# A nanobody interface on a bacterial restriction endonuclease

The target was a bacterial restriction endonuclease, or possibly one domain of it, from a class of enzymes that cut DNA. The site was a largely helical surface mixing hydrophobic and charged side chains, and the binder was a 117-residue nanobody. All structures and binding effects described here were predicted from modelled interfaces, and none was measured.

Target sequence: MKNYVEKTIIGKVNEMLSRKKKQKFVWNDSIYEDLKIYLSIDERGQLGEEIIYDICKDISGLNIEYDSSVTDNEKGYDIIINNKKVEVKTATITSGSGMFQHEHLEAQRDYDYILFLDIAPNEVFLTLTKKQDVMWRRKKGDPANKTAIHRRPNGDYKCDFTIKHIKNNGIPKFRNFKTSQIKIKQDIINIIKHIL

Starting nanobody: DVQLVESGGGVVQPGGSLRLSCVASGYTSSLLFTGWYRQAPGKEREKVAHIFLRGITYYADSAKGRFTISRDESKNTVYLQMNSLRPEDTAAYYCRAGYIATQKLYWGQGTLVTVSS

Co-folded model of the target and the binder:
Amino acid sequence: MKNYVEKTIIGKVNEMLSRKKKQKFVWNDSIYEDLKIYLSIDERGQLGEEIIYDICKDISGLNIEYDSSVTDNEKGYDIIINNKKVEVKTATITSGSGMFQHEHLEAQRDYDYILFLDIAPNEVFLTLTKKQDVMWRRKKGDPANKTAIHRRPNGDYKCDFTIKHIKNNGIPKFRNFKTSQIKIKQDIINIIKHIL
Amino acid sequence: DVQLVESGGGVVQPGGSLRLSCVASGYTSSLLFTGWYRQAPGKEREKVAHIFLRGITYYADSAKGRFTISRDESKNTVYLQMNSLRPEDTAAYYCRAGYIATQKLYWGQGTLVTVSS
Repeated sequence: MKNYVEKTIIGKVNEMLSRKKKQKFVWNDSIYEDLKIYLSIDERGQLGEEIIYDICKDISGLNIEYDSSVTDNEKGYDIIINNKKVEVKTATITSGSGMFQHEHLEAQRDYDYILFLDIAPNEVFLTLTKKQDVMWRRKKGDPANKTAIHRRPNGDYKCDFTIKHIKNNGIPKFRNFKTSQIKIKQDIINIIKHIL
Repeated sequence: DVQLVESGGGVVQPGGSLRLSCVASGYTSSLLFTGWYRQAPGKEREKVAHIFLRGITYYADSAKGRFTISRDESKNTVYLQMNSLRPEDTAAYYCRAGYIATQKLYWGQGTLVTVSS
């Protein structure tokens, strides 16, 4: 009786500790620790663009154009890949919800694709979607499991999704997309090749 | 794999200057950042400066205004220019680099800086 009750209590305590550990994202000793701690949201955004450019510039036969000094509203995109205009969004995971939050998406800007670079302490993900496949609003015929992104009062959009959505290959904010965890350079190349 | 080799350490008088170099070799694809860290005897290792990919920099308060981090991409080298050196800058200096294509961090072996009168 006493020994059985003790083992049951220990088992419950271990389950509770495991749940708390799963909700905690520890950045210490991560490759991304300094990015999370020392870079502002804007600096992480610029860095995301530079990462994509740096990888793509070494791919033979790939047309890529990038100028990090241009920020005016006439451009409407961050990078050109294979003659397509690409917007790059970068986020770090929130500790509580496992959410990647992407702000300031513009429906009316002149780009063809959005590339999401989503960073957790020990994992990084790349997601590609066409501008037309973003759920800016629901349309007749959309599946029930697709959800419109949030339109802000100022007219831009917030596009949030979870690490679970990525891992289940079921991001509700996009009609069509390609996503992959990045473990080697080839994983990035495999996503980028879908920019046609 | 990546190897990082520091150089440029030595003995200098207070007020002097040194330039540390961190040369990367091997599979160096997709550098995310390079940072300089130091460890004085009996103390924990502390961050001195970093440079991300194309020039986002950070300096610890103890280094700000005296140290400059820079990158020569053509040489796969990151520099730490240390000016107005003080005895409390005496430490082993280590470079650390992270590569997104491998998801790995690398450390150099360190270079010793001694500032004494």

Numbering runs sequentially along each chain and follows no antibody scheme. Every substitution was in the nanobody, and each mutant was built on and compared with the working design, the best one up to that point.

## Target Asp34 and the neighboring hydrophobic patch

In F33K+K104V, both replaced residues had only grazed target Ile31, with Phe33 also brushing Asp34. The model suggested that the pair greatly hindered recognition, and it was dropped. Lys33 formed a salt bridge with target Asp34, while Val104 made no steady contact. These contacts did not explain the loss, but a new ion pair was evidently no guarantee of improvement.

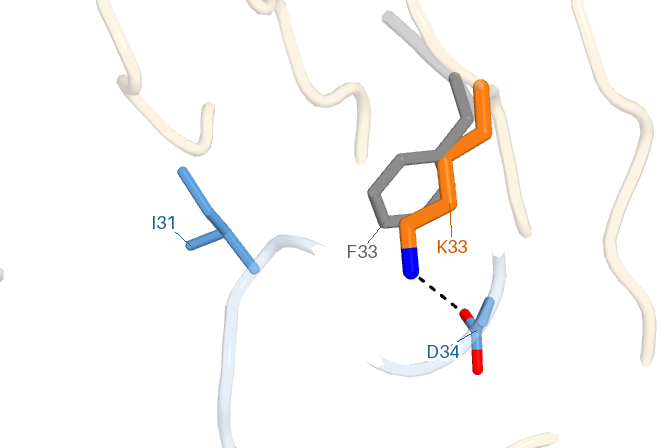
F33K beside target Ile31 and Asp34, with the old side chain gray, the new one orange and target residues blue, as in all close-ups. These views use one predicted model apiece and draw its polar contacts as dashes; the text goes by what most predictions agree on, which may be fewer bonds.

L32D+I56Y replaced Leu32, which packed against target Ile31, Tyr32, Leu47 and Ile51, and Ile56, which lay on target Leu39 and Glu43. The mutant was flagged as probably far looser than the working design and was discarded. It could not be placed reliably on the target. Burying a carboxylate among hydrophobic residues is a plausible cause, although the bulk of Tyr56 may have contributed.

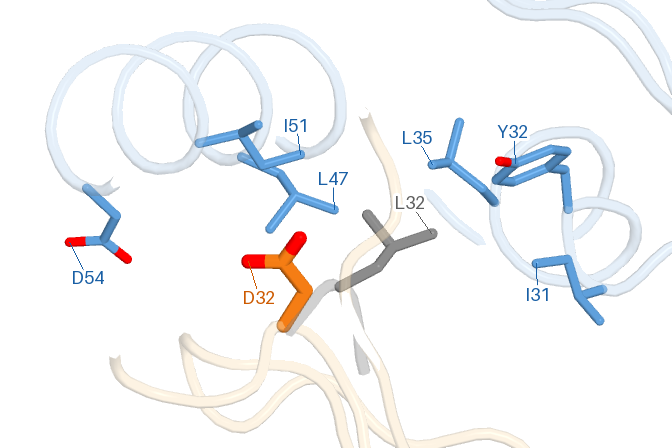
L32D with target Ile31, Tyr32, Leu35, Leu47, Ile51 and Asp54.

L53M+G98R changed Leu53, which rested on target Glu50 and Ile51, and Gly98, which just reached target Ile31. Predicted affinity fell sharply, so neither was kept. Again, no dependable binding arrangement emerged. A long, charged arginine may not have fitted where glycine sat, though its effect could not be separated from the methionine's.

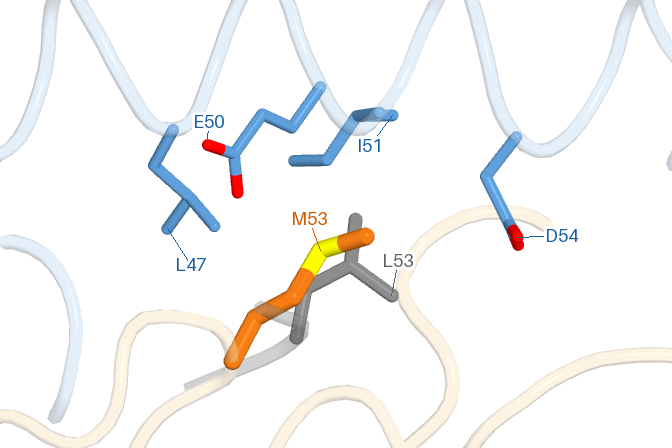
L53M with target Leu47, Glu50, Ile51 and Asp54.

S29F+L53Y put aromatic rings in place of Ser29, in light contact with target Lys185, and Leu53, on target Glu50 and Ile51. Together they greatly weakened modelled binding and were set aside. Phe29 packed on target Ile55 and Lys185, and Tyr53 lay along Leu47, Glu50 and Asp54, hydrogen-bonding to the last. However, binder Phe52 lost target Leu47, suggesting that the added bulk disturbed existing packing.

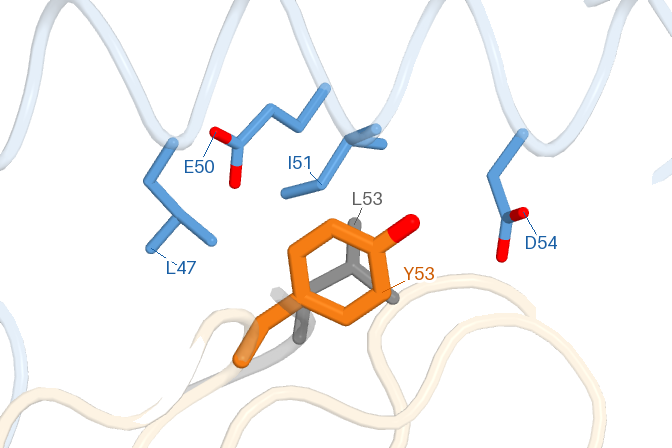
L53Y with target Leu47, Glu50, Ile51 and Asp54.

## The flanks of the site

S30G+Y58V trimmed Ser30, which touched target Ile55, and Tyr58, which packed on target Tyr38. The pair was predicted to make a better binder, and this mutant became the working design. The Gly30 backbone hydrogen-bonded to target Asp54, and Val58 kept Tyr38 while reaching Lys2 and Tyr4 near the target's N-terminus. Binder Ser29 also met Asp54, although binder Tyr37 lost its hydrogen bond to Asp34. Smaller residues may have allowed a closer approach on both flanks.

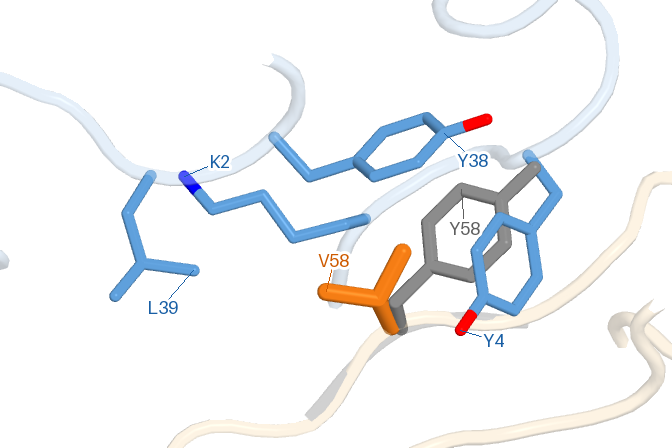
Y58V with target Lys2, Tyr4, Tyr38 and Leu39, the old binder laid onto the new pose.

F33Q+A101I+L105E altered Phe33 and Leu105, which respectively skimmed and packed against target Ile31, and Ala101, which shared a backbone hydrogen bond with target Lys185. This mutant was expected to bind far more weakly and was not retained. Ile101 packed among target Ile55, Ile182, Ile184 and Ile188 but gave up the backbone bond. Gln33 made only faint contacts, Glu105 made no steady ones, and binder His50 lost a hydrogen bond to target Asp34. The new hydrophobic packing apparently did not offset these losses. Both mutants lacking Phe33 had now fared badly, though neither isolated it.

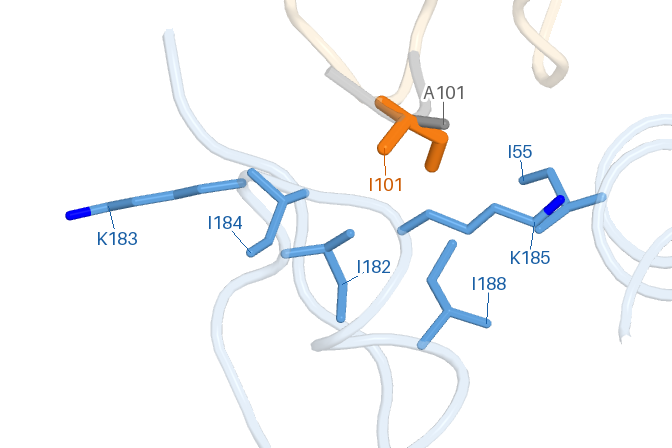
A101I with target Ile55, Ile182, Lys183, Ile184, Lys185 and Ile188.

## Around target Ile31, Asp54 and Lys185

L32V+L53G shortened Leu32, then on target Tyr32 and Leu47, and Leu53, on target Glu50 and Ile51. The model suggested enhanced recognition, and both substitutions were carried forward. Val32 packed on target Ile31 and Tyr32, while Gly53 made little contact. Two backbone hydrogen bonds appeared, from binder Leu31 to target Asp54 and from binder Arg54 to target Glu50. Removing bulk probably let the loops settle against this helix, consistent with the poor showing of the methionine and tyrosine mutants at position 53.

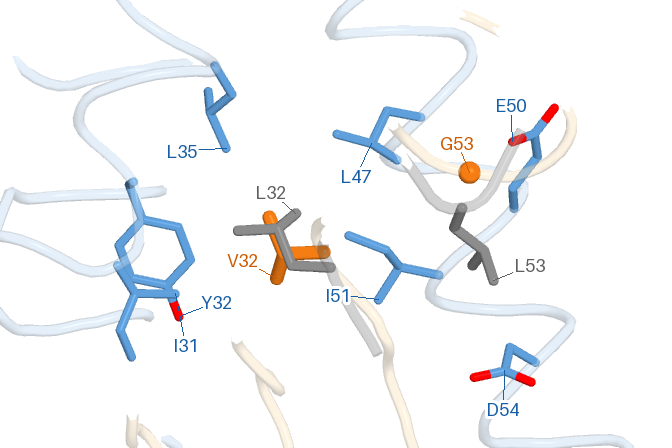
L32V+L53G with target Ile31, Tyr32, Leu35, Leu47, Glu50, Ile51 and Asp54.

L31K+A101E placed charges at Leu31 and Ala101, whose backbones bonded to target Asp54 and Lys185, respectively. The mutant was judged probably indistinguishable from the working design, which stayed in place. Lys31 kept its backbone bond and added a salt bridge to Asp54, but sat near the like-charged target Lys57. Glu101 packed on target Ile55 and Lys185 without the backbone bond. Gains and losses may have cancelled.

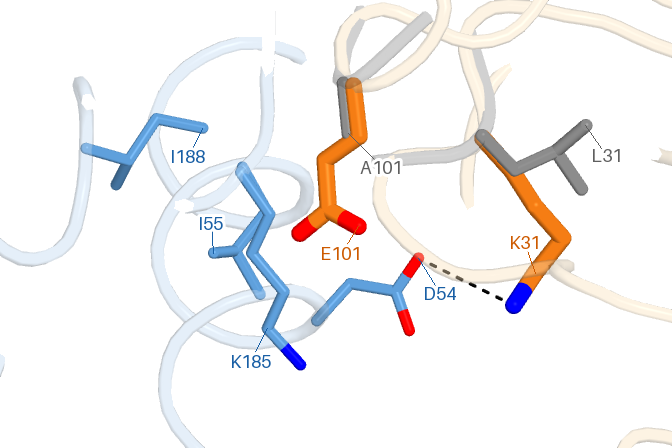
L31K+A101E with target Asp54, Ile55, Lys185 and Ile188.

G55S+G98V+L105E changed Gly55, which had no steady contact, Gly98, at the edge of target Ile31, and Leu105, packed on that same residue. Predicted affinity increased, and the triple mutant became the working design. Val98 packed on target Ile31 and Tyr32, Glu105 retained Ile31, and Ser55 brushed Gln46. Binder Phe33 and Phe52 gained target Asp34 and Tyr38, respectively. A compact valine may have filled space unsuited to arginine, but no single substitution could be credited. Since L105E had also appeared in a much poorer mutant, its own value was unclear.

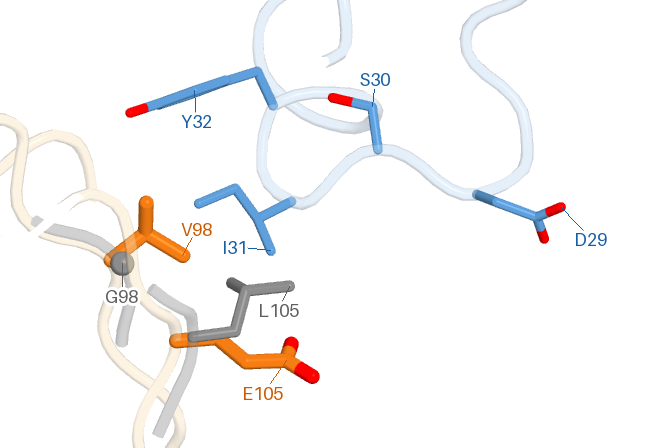
G98V+L105E with target Asp29, Ser30, Ile31 and Tyr32.

Y27D+S29E made acids of two residues that both packed on target Lys185. The substitutions left modelled binding essentially as it was and were not adopted. Glu29 formed a salt bridge with Lys185 and touched target Ile55, whereas Asp27 lost contact and binder Phe52 left target Leu47. An ion pair at the rim, where water competes, may simply have replaced the lost packing.

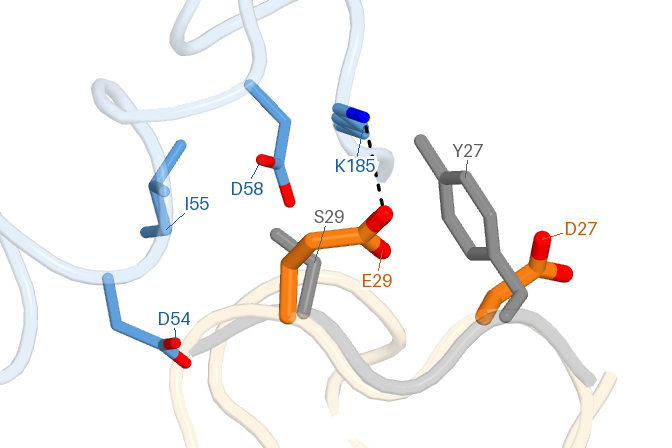
Y27D+S29E with target Asp54, Ile55, Asp58 and Lys185.

## The target faces under CDR2 and CDR3

Y27W+G53R+Q103L replaced Tyr27 on target Lys185, Gly53 near target Leu47 and Glu50, and Gln103, which hydrogen-bonded to target Tyr32 and packed on Val124 and Lys183. The combination was predicted to make a poorer binder and was dropped. Trp27 kept Lys185, and Leu103 packed on Tyr32 and Val124 without the hydrogen bond. Arg53 made broad contact, including a salt bridge with target Asp54, yet the backbone bonds from binder Leu31 and Arg54 both disappeared. This again suggested that a large side chain at position 53 held the loops off the helix.

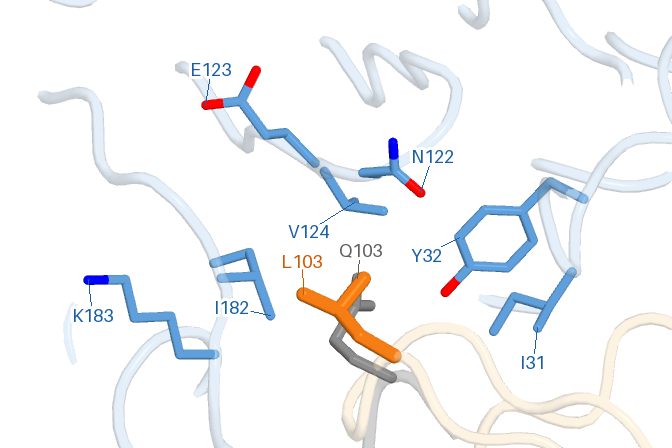
Q103L with target Ile31, Tyr32, Asn122, Glu123, Val124, Ile182 and Lys183.

Y27L+F52I changed Tyr27, on target Lys185, and Phe52, which spanned target Asp34, Leu35, Tyr38, Leu39 and Leu47. The mutant was expected to bind more weakly, so the working design stood. Leu27 made no steady contact, and Ile52 reached only Tyr38 and Leu39. Losing the Tyr27 contact had been tolerated in Y27D+S29E, making the missing ring at position 52 the likelier cause.

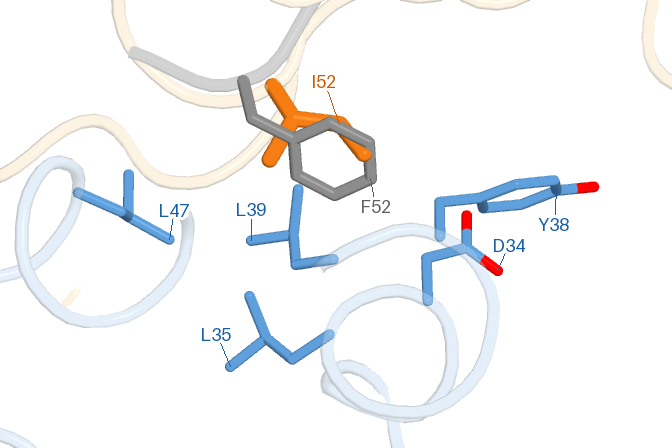
F52I with target Asp34, Leu35, Tyr38, Leu39 and Leu47.

H50R+R54L replaced His50, hydrogen-bonded to target Tyr4 and Asp34, and Arg54, which packed on target Glu50, Tyr53 and Tyr66 and bonded to Glu50 through its backbone. The model suggested little effect on recognition, and the pair was not taken up. Arg50 traded the Tyr4 contacts for a salt bridge with Asp34. Leu54 lost both tyrosines but preserved the backbone bond, which may matter more than the side chain there.

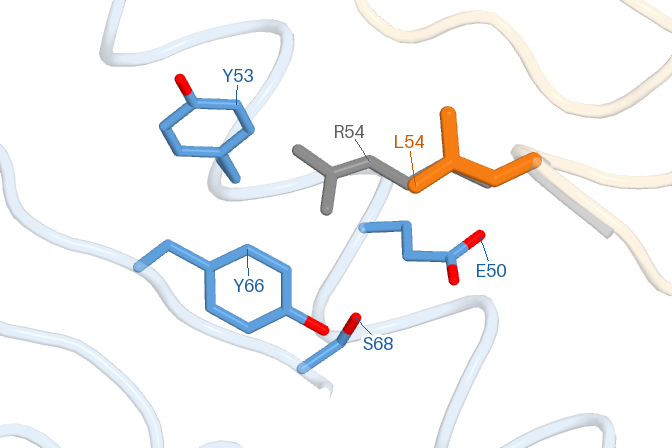
R54L with target Glu50, Tyr53, Tyr66 and Ser68.

F52P+S55N+I100F altered Phe52 in its broad contact, Ser55 just beside target Gln46, and Ile100 on target Tyr32, Ile51 and Val124. The mutant was flagged as probably far looser and was discarded. The binder shifted position, and although Phe100 additionally reached target Leu117 and Ile119, Pro52 only skimmed Leu39 and Leu47. Asn55 stayed marginal, and binder Leu31 lost its bond to target Asp54. Removal of the Phe52 ring was again a likely cause, perhaps compounded by proline's rigidity or the larger residue at 100.

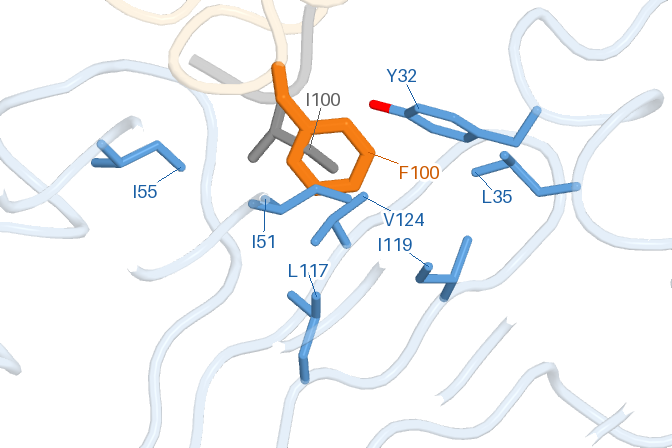
I100F with target Tyr32, Leu35, Ile51, Ile55, Leu117, Ile119 and Val124.

## The rims near target Glu43 and Asp54

G30S+I56S restored serine at Gly30, whose backbone bonded to target Asp54, and shortened Ile56, on target Glu43 and Gln46. Predicted affinity was roughly maintained, and the working design was retained. Ser30 returned to target Ile55, and Ser56 made only slight contact. The backbone bonds from positions 30 and 31 were lost, but a salt bridge from binder Arg54 to target Asp54 may have compensated. Glycine at 30 therefore seemed dispensable in this background.

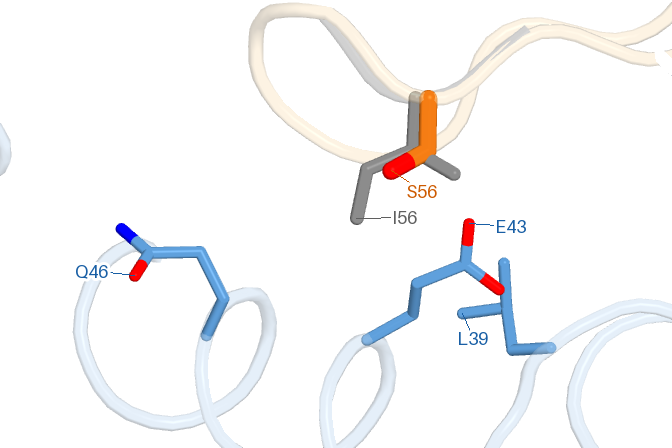
I56S with target Leu39, Glu43 and Gln46.

L31R+T102I changed Leu31, backbone-bonded to target Asp54, and Thr102, at the fringe of target Lys183. Modelled binding was left about as it was, and neither was kept. Arg31 only grazed target Ile51 and Asp54, and Ile102 remained peripheral. A new hydrogen bond from binder Ser29 to the Asp54 backbone may have made up for the lost one.

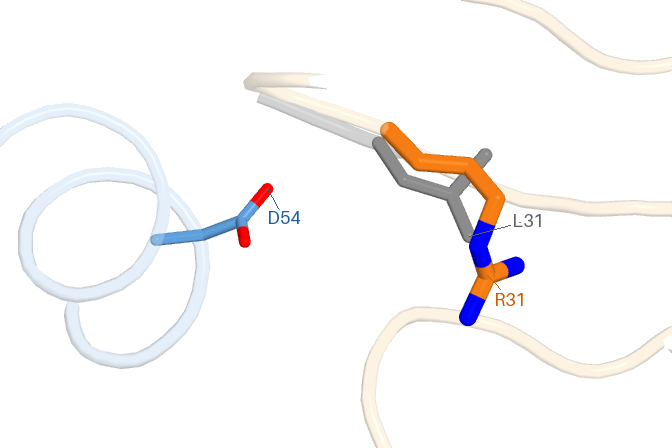
L31R with target Asp54.

S29R+I56V replaced Ser29, on target Lys185, and Ile56, on target Glu43 and Gln46. The pair was predicted to give an essentially unchanged binder and was passed over. Arg29 lay along target Asp54, Ile55 and Asp58, forming a salt bridge with Asp54, and Val56 packed on Leu39 and Glu43. The nearby target Lys57 and the loss of binder Leu31's backbone bond plausibly offset the ion pair.

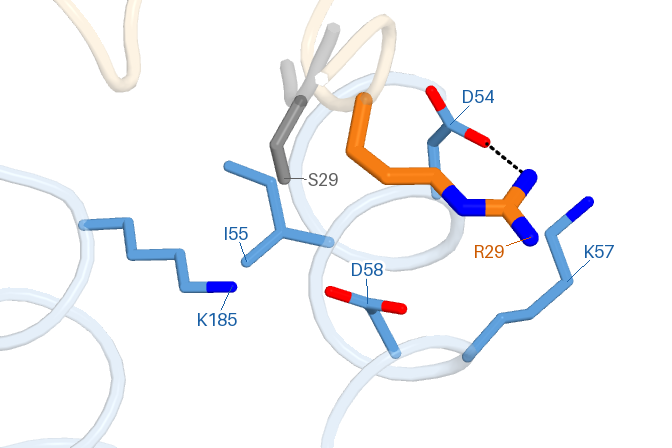
S29R with target Asp54, Ile55, Lys57, Asp58 and Lys185.

S29T+I56L made conservative changes to the same residues, Ser29 on target Lys185 and Ile56 on target Glu43 and Gln46. The mutant and the working design were expected to bind about equally, so nothing was carried forward. Both residues kept their partners, with Thr29 adding target Ile55 and Leu56 adding Leu39. Extra packing at these edges appeared to be worth little.

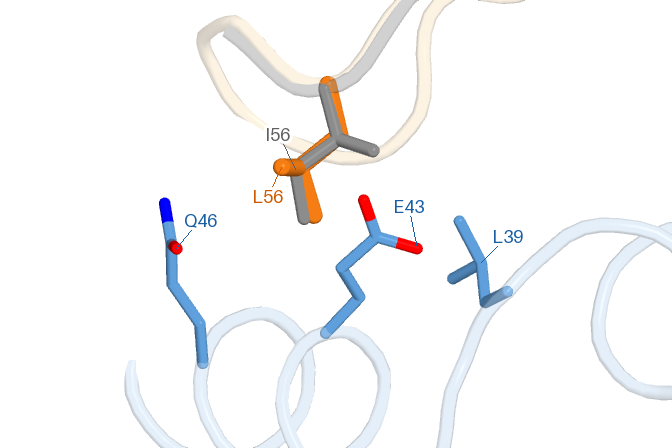
I56L with target Leu39, Glu43 and Gln46.

## The interface as a whole

The best design carried S30G+L32V+L53G+G55S+Y58V+G98V+L105E. It was predicted to bind far better than the starting nanobody, with a confidently modelled interface.

Final nanobody: DVQLVESGGGVVQPGGSLRLSCVASGYTSGLVFTGWYRQAPGKEREKVAHIFGRSITVYADSAKGRFTISRDESKNTVYLQMNSLRPEDTAAYYCRAVYIATQKEYWGQGTLVTVSS

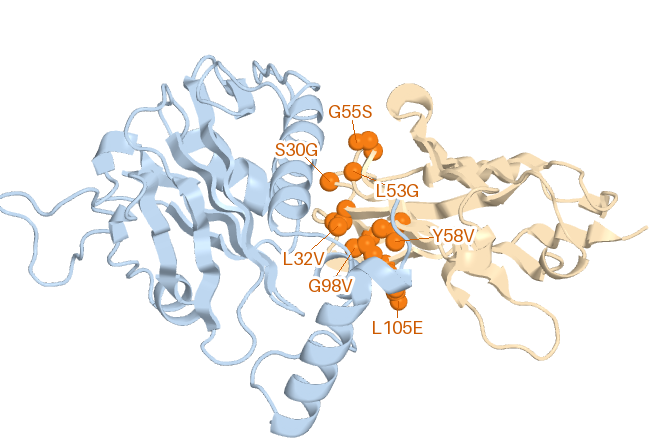
The final complex, with the target pale blue, the binder pale orange and side chains that differ from the start shown as orange spheres.

The predictions favored close fit over added bulk or charge, although substitutions were always tested in groups and individual roles remain inferences. At the center, they favored an aromatic Phe52 against target Leu35, Tyr38, Leu39 and Leu47, and compact aliphatic residues at binder positions 32, 98 and 100 near target Ile31, Tyr32 and Ile51. Glycine was preferred at 53, with the backbones of binder residues 30, 31 and 54 bonding to target Asp54 and Glu50.

Around this center, target Asp34 was held by binder Phe33 and the polar Tyr37, Lys47, His50 and Arg96. A small Val58 and its neighbors met the target's N-terminus around Tyr4. On the other flank, binder Ala101 bonded to the backbone of target Lys185, and Gln103 to target Tyr32.

Binder positions 29, 31 and 56 tolerated several side chains, and new salt bridges at the rim brought no clear predicted gain. The predictions argued against large residues at 53, charge at 32 or 98, and replacing Phe52, with weaker evidence against changing Phe33 or placing tyrosine at 56.